Engineer: The target is a bacterial putative restriction endonuclease domain-containing protein.

Target sequence: MPDRRHQPATYEDLLKVPDHLVAEIVDGELYATPRPAPRHADASSTLTGMLHGPFDRGRGGPGGWRILDEPELHLGQDILVPDLAGWRRERLPVLPEEAFFSLAPDWICEVLSASTAALDRVKKLRIYARERVPYAWLIDPMAQTLEVLRLDNAQWVIVSTCAGPDIVRLSPFDAIELDLTLLWEPPNLS

Starting minibinder: QKPPEVFLPSNMKNEKTGFRIRKLLLERGYRIVVDLNDDKDLKGYEKLSDDDVVKKFEEWLKKQ

Co-folded model of the target and the binder:
Amino acid sequence: MPDRRHQPATYEDLLKVPDHLVAEIVDGELYATPRPAPRHADASSTLTGMLHGPFDRGRGGPGGWRILDEPELHLGQDILVPDLAGWRRERLPVLPEEAFFSLAPDWICEVLSASTAALDRVKKLRIYARERVPYAWLIDPMAQTLEVLRLDNAQWVIVSTCAGPDIVRLSPFDAIELDLTLLWEPPNLS
Amino acid sequence: QKPPEVFLPSNMKNEKTGFRIRKLLLERGYRIVVDLNDDKDLKGYEKLSDDDVVKKFEEWLKKQ
Repeated sequence: MPDRRHQPATYEDLLKVPDHLVAEIVDGELYATPRPAPRHADASSTLTGMLHGPFDRGRGGPGGWRILDEPELHLGQDILVPDLAGWRRERLPVLPEEAFFSLAPDWICEVLSASTAALDRVKKLRIYARERVPYAWLIDPMAQTLEVLRLDNAQWVIVSTCAGPDIVRLSPFDAIELDLTLLWEPPNLS
Repeated sequence: QKPPEVFLPSNMKNEKTGFRIRKLLLERGYRIVVDLNDDKDLKGYEKLSDDDVVKKFEEWLKKQ
């Protein structure tokens, strides 16, 4: 397998990346990318606002989750930083002392940006499937689309597709309605 | 109950058209499994009506 003389990147290599960049290790390759653009950040922040109260805190919903922004995940030799991730609370009753999580989430969300390479997203989905992450959401704020993928027998199955304004119930957070209009509405700067 | 199963390529090269196909097939009751190892050339789908997108895709499935 490593017939290339290229050495896989390590956490030590990742720690040398400047603090203003988001660092990941995917299939042995180190990636360092800028912080996301405002529209990406707005979508991520809005989604956190819609989910955290009901599912992390049990306010307006059933609770039962830990939901975090940009957690650093150490999954085997890969280090990933999804835009959001969630664990069922019984799997993560206490936050780790370390600056990272070694336990695979029960849900991740990737919010696409103009600079995100499509091939790298495919590699991330393979890693999440390997780690048996049950749900993944893929959101494109420019296209105003959201897809829910569920892991069935080690394969990603699309269980929901959404485009534009709509009020939906989406697995695994289907205990509440999500108003997708809030996700897509651009700021009024007039 | 066992819905019809289709394996769709990731279609990362043409995400807008790929999304449209996945949405239309899901609405028709297909179970859509994502094939992360393949991309399909989606030329010829962009200007089709919704019904013609599904028809063209179903014709492609018969040849698999």

Analyst: All structures and binding effects here are computed, not measured.

Engineer: How does E15D/V34F alter the binder's recognition of the target?

Analyst: Predicted recognition worsens, so the starting design stays. Binder F34 keeps the backbone hydrogen bond to target W156 and adds packing on L149. However, the shorter D15 loses the salt bridge to target R121, which may outweigh that gain.

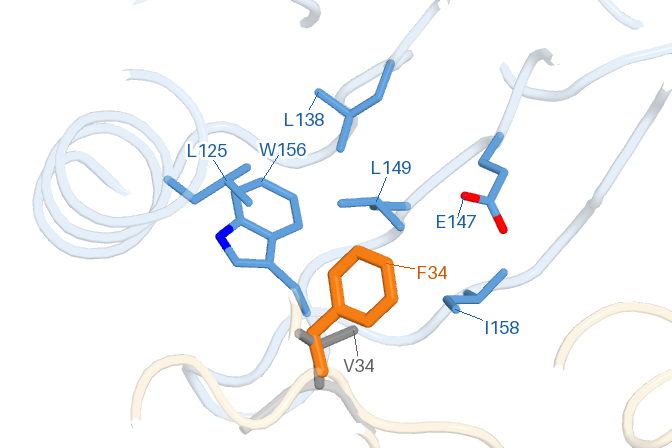
V34F near target L149, W156 and I158, with the old side chain gray, the new one orange and target residues blue. Dashes in these pictures mark polar contacts in a single prediction; the discussion ignores those that don't recur across predictions.

Engineer: Is the F19L/L26V variant a stronger binder?

Analyst: No, it is predicted to be weaker. Both replacements shrink side chains on the binder's first helix. L19 loses target T161 and A163, while V26 leaves target S160 and only grazes I158 and V159. Reduced packing is a plausible cause.

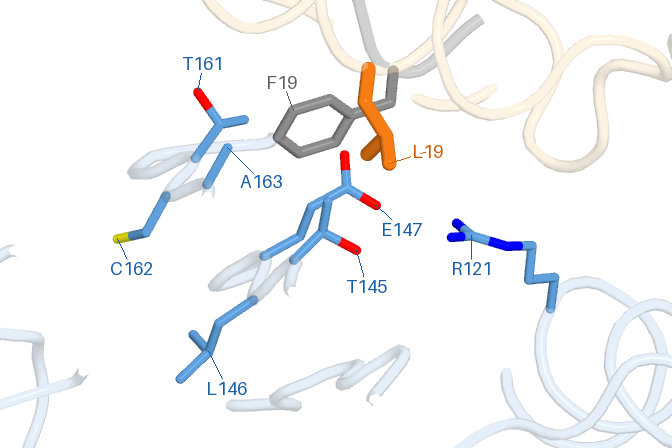
F19L beside target T145, E147, T161 and A163.

Engineer: Is N37D/V53L bad news for binding?

Analyst: No, the prediction is good news, and both replacements carry forward. In a binder loop, negatively charged D37 turns a hydrogen bond with target R126 into a salt bridge. Position 53, on the second helix, makes no lasting target contact either way, but its contribution cannot be separated.

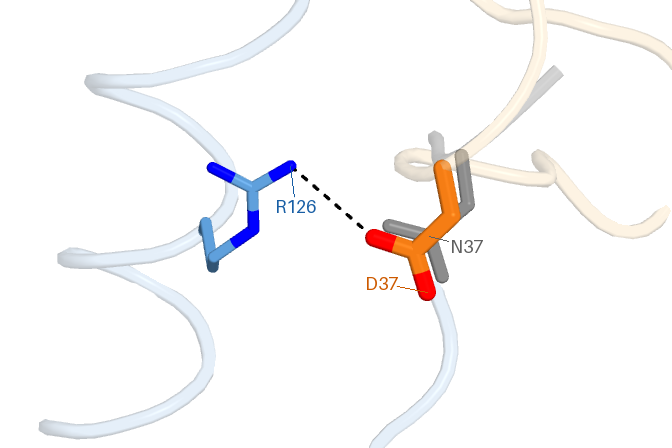
N37D beside target R126.

Engineer: What does L36V/D37Q do to recognition?

Analyst: Predicted recognition is about unchanged, and the best design so far stays. Binder V36 loses packing on target L125 and the backbone hydrogen bond to R126, Q37 gives up the salt bridge, and V34 stops packing against target W156. The contacts don't explain why this is tolerated.

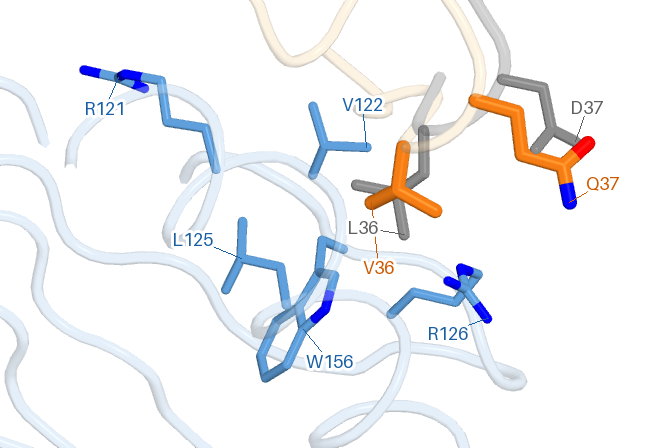
L36V/D37Q near target L125, R126 and W156.

Engineer: Does F19L/L36M make a stronger binder?

Analyst: No, a far weaker one is predicted. Binder M36 keeps the loop's contacts and adds target W156, but L19 loses target E147, C162 and A163. Removing the aromatic ring may be costly, though methionine could share the blame.

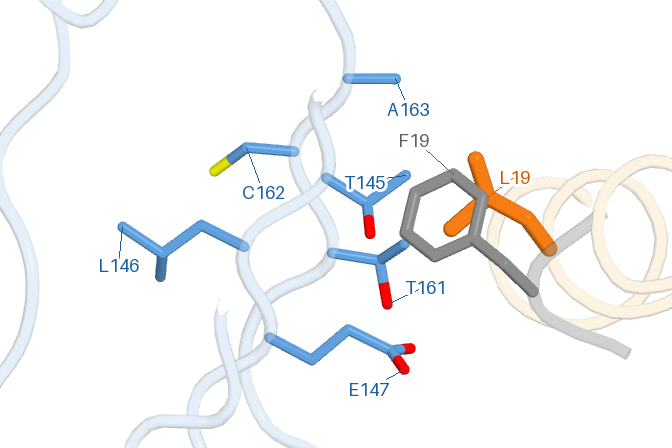
F19L near target E147, C162 and A163.

Engineer: Is E15I/F19L bad for binding?

Analyst: Yes, predicted binding falls. Uncharged I15 on the first helix cannot form the salt bridge to target R121, and L19 reaches only target T145 and E147. Either loss could matter.

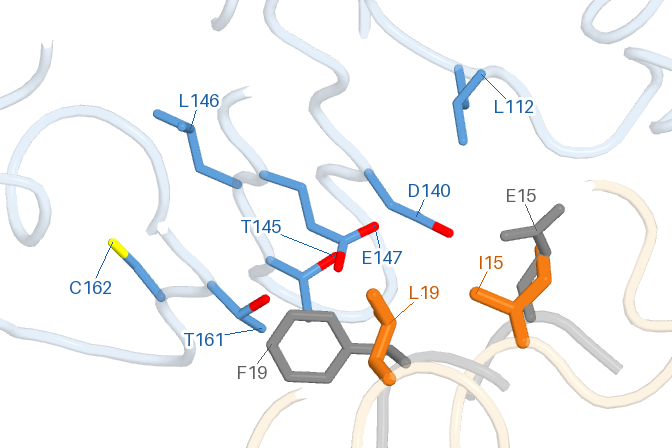
E15I/F19L near target D140, T145, E147 and T161.

Engineer: How does S10Y/K23T affect recognition?

Analyst: Predicted recognition improves, making this the best design so far. Binder loop position 10 trades a hydrogen bond to the backbone of target R121 for packing on L125 and L138, nonpolar partners suited to a ring. On the first helix, T23 hydrogen-bonds to target T161, which lysine only brushed. Both may help.

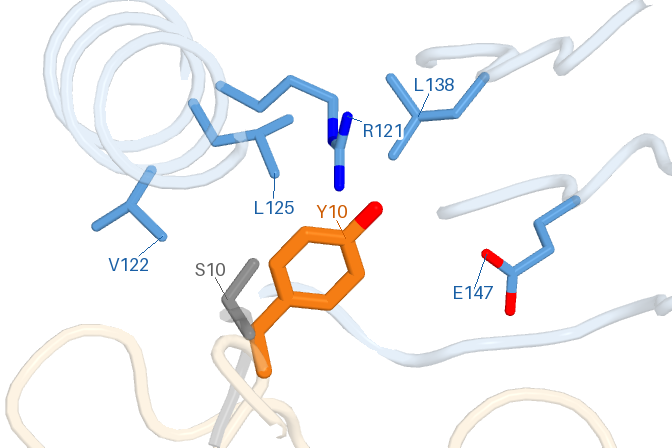
S10Y near target R121, L125 and L138.

Engineer: Is the F19A/R22Y variant stronger?

Analyst: No, it is expected to be weaker. Binder A19 retains only target T145, while Y22 replaces the salt bridge to target E147 with packing. Binder T23 and L36 also lose their hydrogen bonds to the target, and new contacts with target A143 apparently don't compensate.

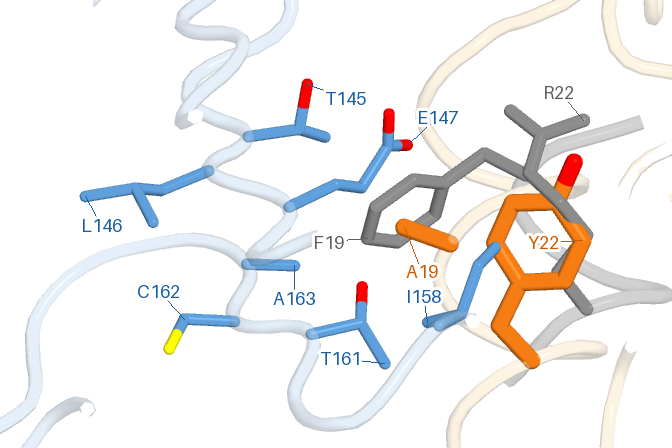
F19A/R22Y near target T145, E147, I158 and T161.

Engineer: Does N11D/R22A spell trouble for binding?

Analyst: No, it is predicted to be neither good nor bad, and is not kept. Binder strand position 11 loses only faint contacts. A22 loses the salt bridge to target E147, suggesting that bridge is dispensable, although new contacts, including a hydrogen bond from binder Y10 to target R121, may compensate.

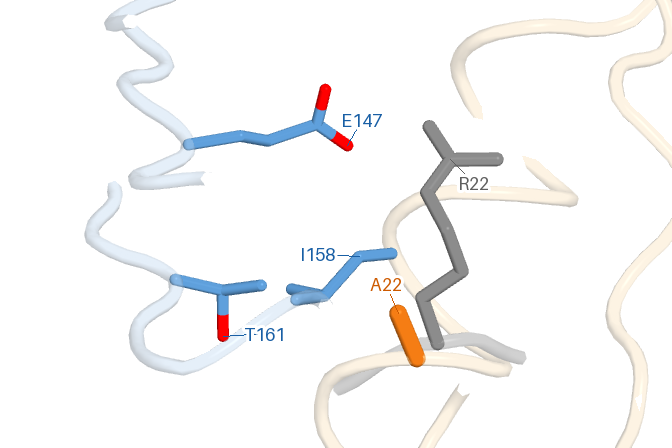
R22A beside target E147, I158 and T161.

Engineer: How does recognition change with F19W/R31W?

Analyst: It worsens sharply in the prediction. On the binder's pairing strand, W31 still rests against target V157 but loses the salt bridge to D152. W19 touches the same residues as phenylalanine. The lost charge, the added bulk or both could be responsible.

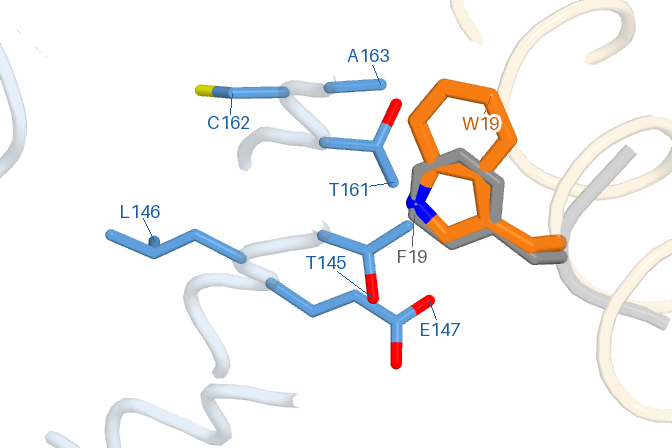
F19W near target T145, E147, T161 and A163.

Engineer: Does F19N/I32Y bind more strongly?

Analyst: No, predicted binding is far weaker. Polar asparagine replaces the ring at 19, and a bulky tyrosine replaces the strand residue paired with target I158. The binder cannot be placed reliably, so its new contacts are unknown.

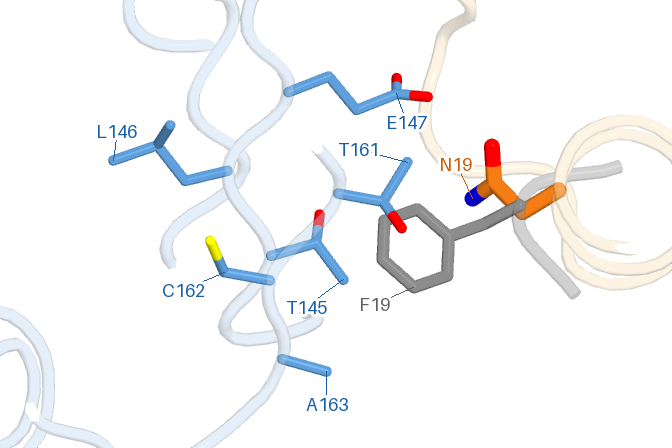
F19N laid onto the earlier design's pose, near target T145, E147 and T161.

Engineer: Is T23K/L36F bad news?

Analyst: Yes, modelled binding weakens. Binder K23 loses the hydrogen bond to target T161. F36 gains target W156 but lets go of R126, and binder Y10 comes off target L125, perhaps because the larger ring rearranges that patch.

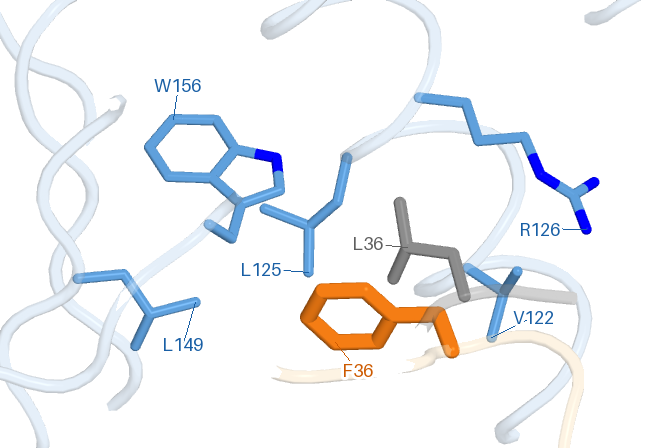
L36F near target V122, L125, R126 and W156.

Engineer: How does F19L/R31K alter recognition?

Analyst: Predicted recognition worsens. Binder K31 preserves the salt bridge to target D152 and packing on V157, while L19 loses target C162. That points toward poorer packing at 19, without ruling out a cost from lysine.

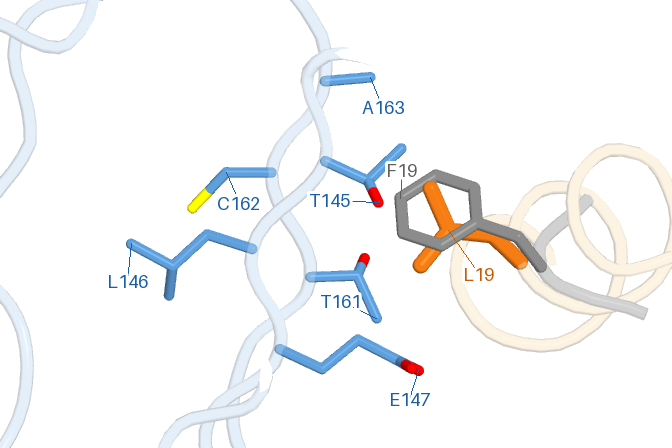
F19L beside target T161, C162 and A163.

Engineer: Is the I21L/D38S variant a stronger binder?

Analyst: Yes, it is predicted to be stronger and becomes the best design so far. Neither helix position 21 nor strand position 38 holds a target contact, before or after. Binder Y10 gains a hydrogen bond to target R121, so the effect may be indirect.

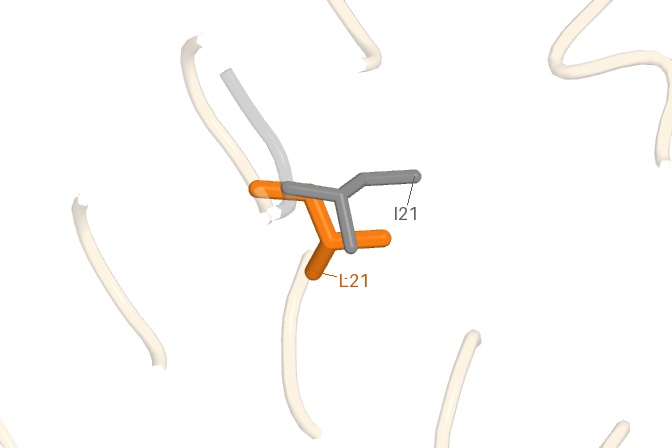
I21L, with no target residue close enough to draw.

Engineer: Does T23K/R31K hurt binding?

Analyst: Yes, predicted binding drops. Binder K31 again keeps the salt bridge to target D152, while K23 again loses the hydrogen bond to target T161, a plausible cost. Binder Y10 also trades packing on target V122 for a hydrogen bond to E147.

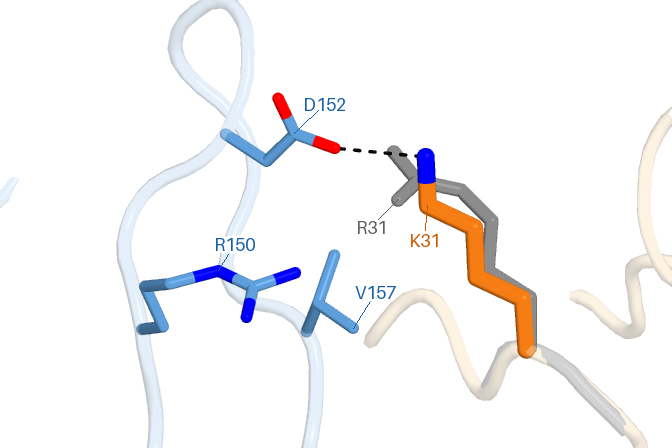
R31K beside target R150, D152 and V157.

Engineer: What happens to recognition with I32R/D37N?

Analyst: It is predicted to worsen. Binder R32 keeps the strand pairing and adds hydrogen bonds to target T161 and the I158 backbone. N37 reduces the salt bridge with target R126 to a hydrogen bond. Since the Q37 variant tolerates losing that bridge, placing a charge against nonpolar target I158 may be part of the cost.

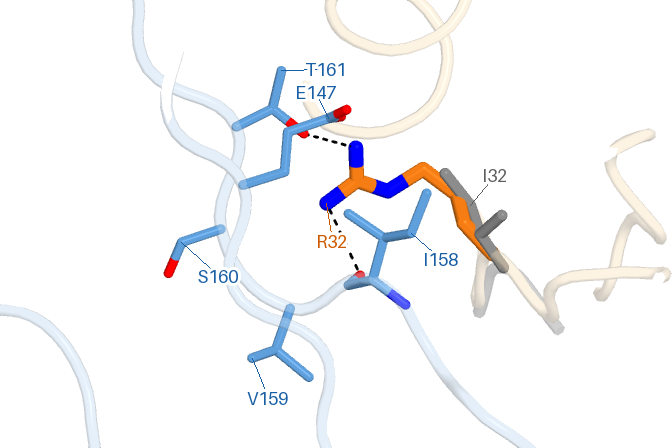
I32R near target E147, I158 and T161.

Engineer: Is Y10R/L26M stronger?

Analyst: No, computed binding is weaker. Binder R10 gains a salt bridge to target E147 but loses R121 and L125, while M26 exchanges target T161 for V159. The partly nonpolar patch around 10 may suit tyrosine better, though neither replacement is isolated.

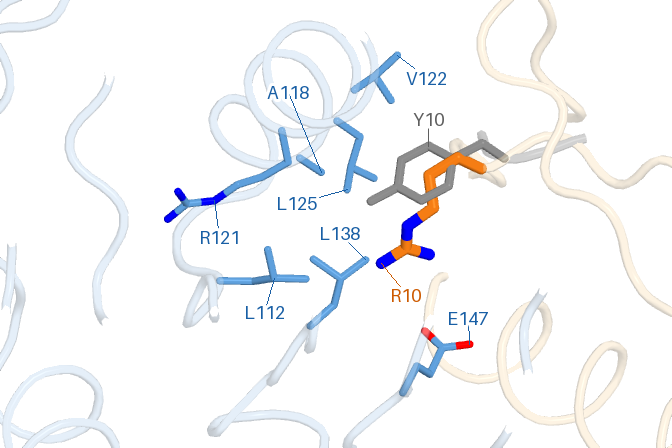
Y10R near target R121, L125, L138 and E147.

Engineer: Which design is best overall?

Analyst: The one carrying S10Y/I21L/K23T/N37D/D38S/V53L. It is predicted to bind far better than the start, with a confidently modelled interface.

Final sequence: QKPPEVFLPYNMKNEKTGFRLRTLLLERGYRIVVDLDSDKDLKGYEKLSDDDLVKKFEEWLKKQ

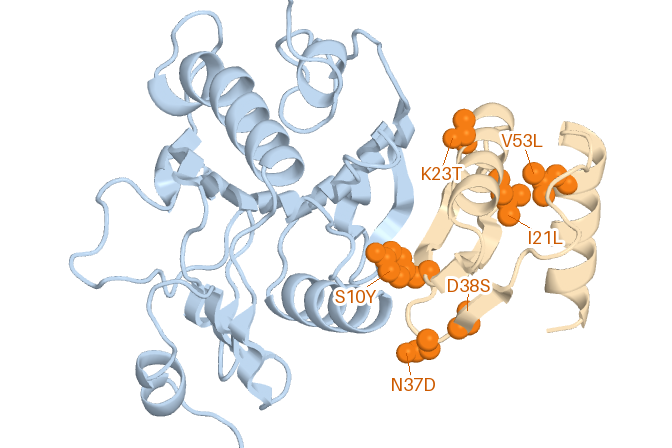
The final complex, with the target pale blue, the binder pale orange and side chains that differ from the start as orange spheres.

Engineer: What does this target want from a binder?

Analyst: The predictions favor a strand whose backbone pairs with target I158 and W156, through branched, nonpolar binder I32 and V34. On the helix, they favor F19 spanning target T145, E147 and T161 through A163, with T23 hydrogen-bonding to target T161 and L26 packing nearby. In the loops, aromatic Y10 and aliphatic L36 cover target V122 and L125.

Complementary charges complete the interface: binder E15, R31 and D37 meet target R121, D152 and R126, respectively. Binder R22 looks more negotiable, and L36V/D37Q is tolerated.

The predictions argue most consistently against replacing F19, whether with something smaller or larger. They also disfavor variants that lose the salt bridge at 15, return lysine to 23, or put bulkier side chains at 31, 32, 34 or 36. Because the replacements all come in pairs, each single-position preference remains an inference.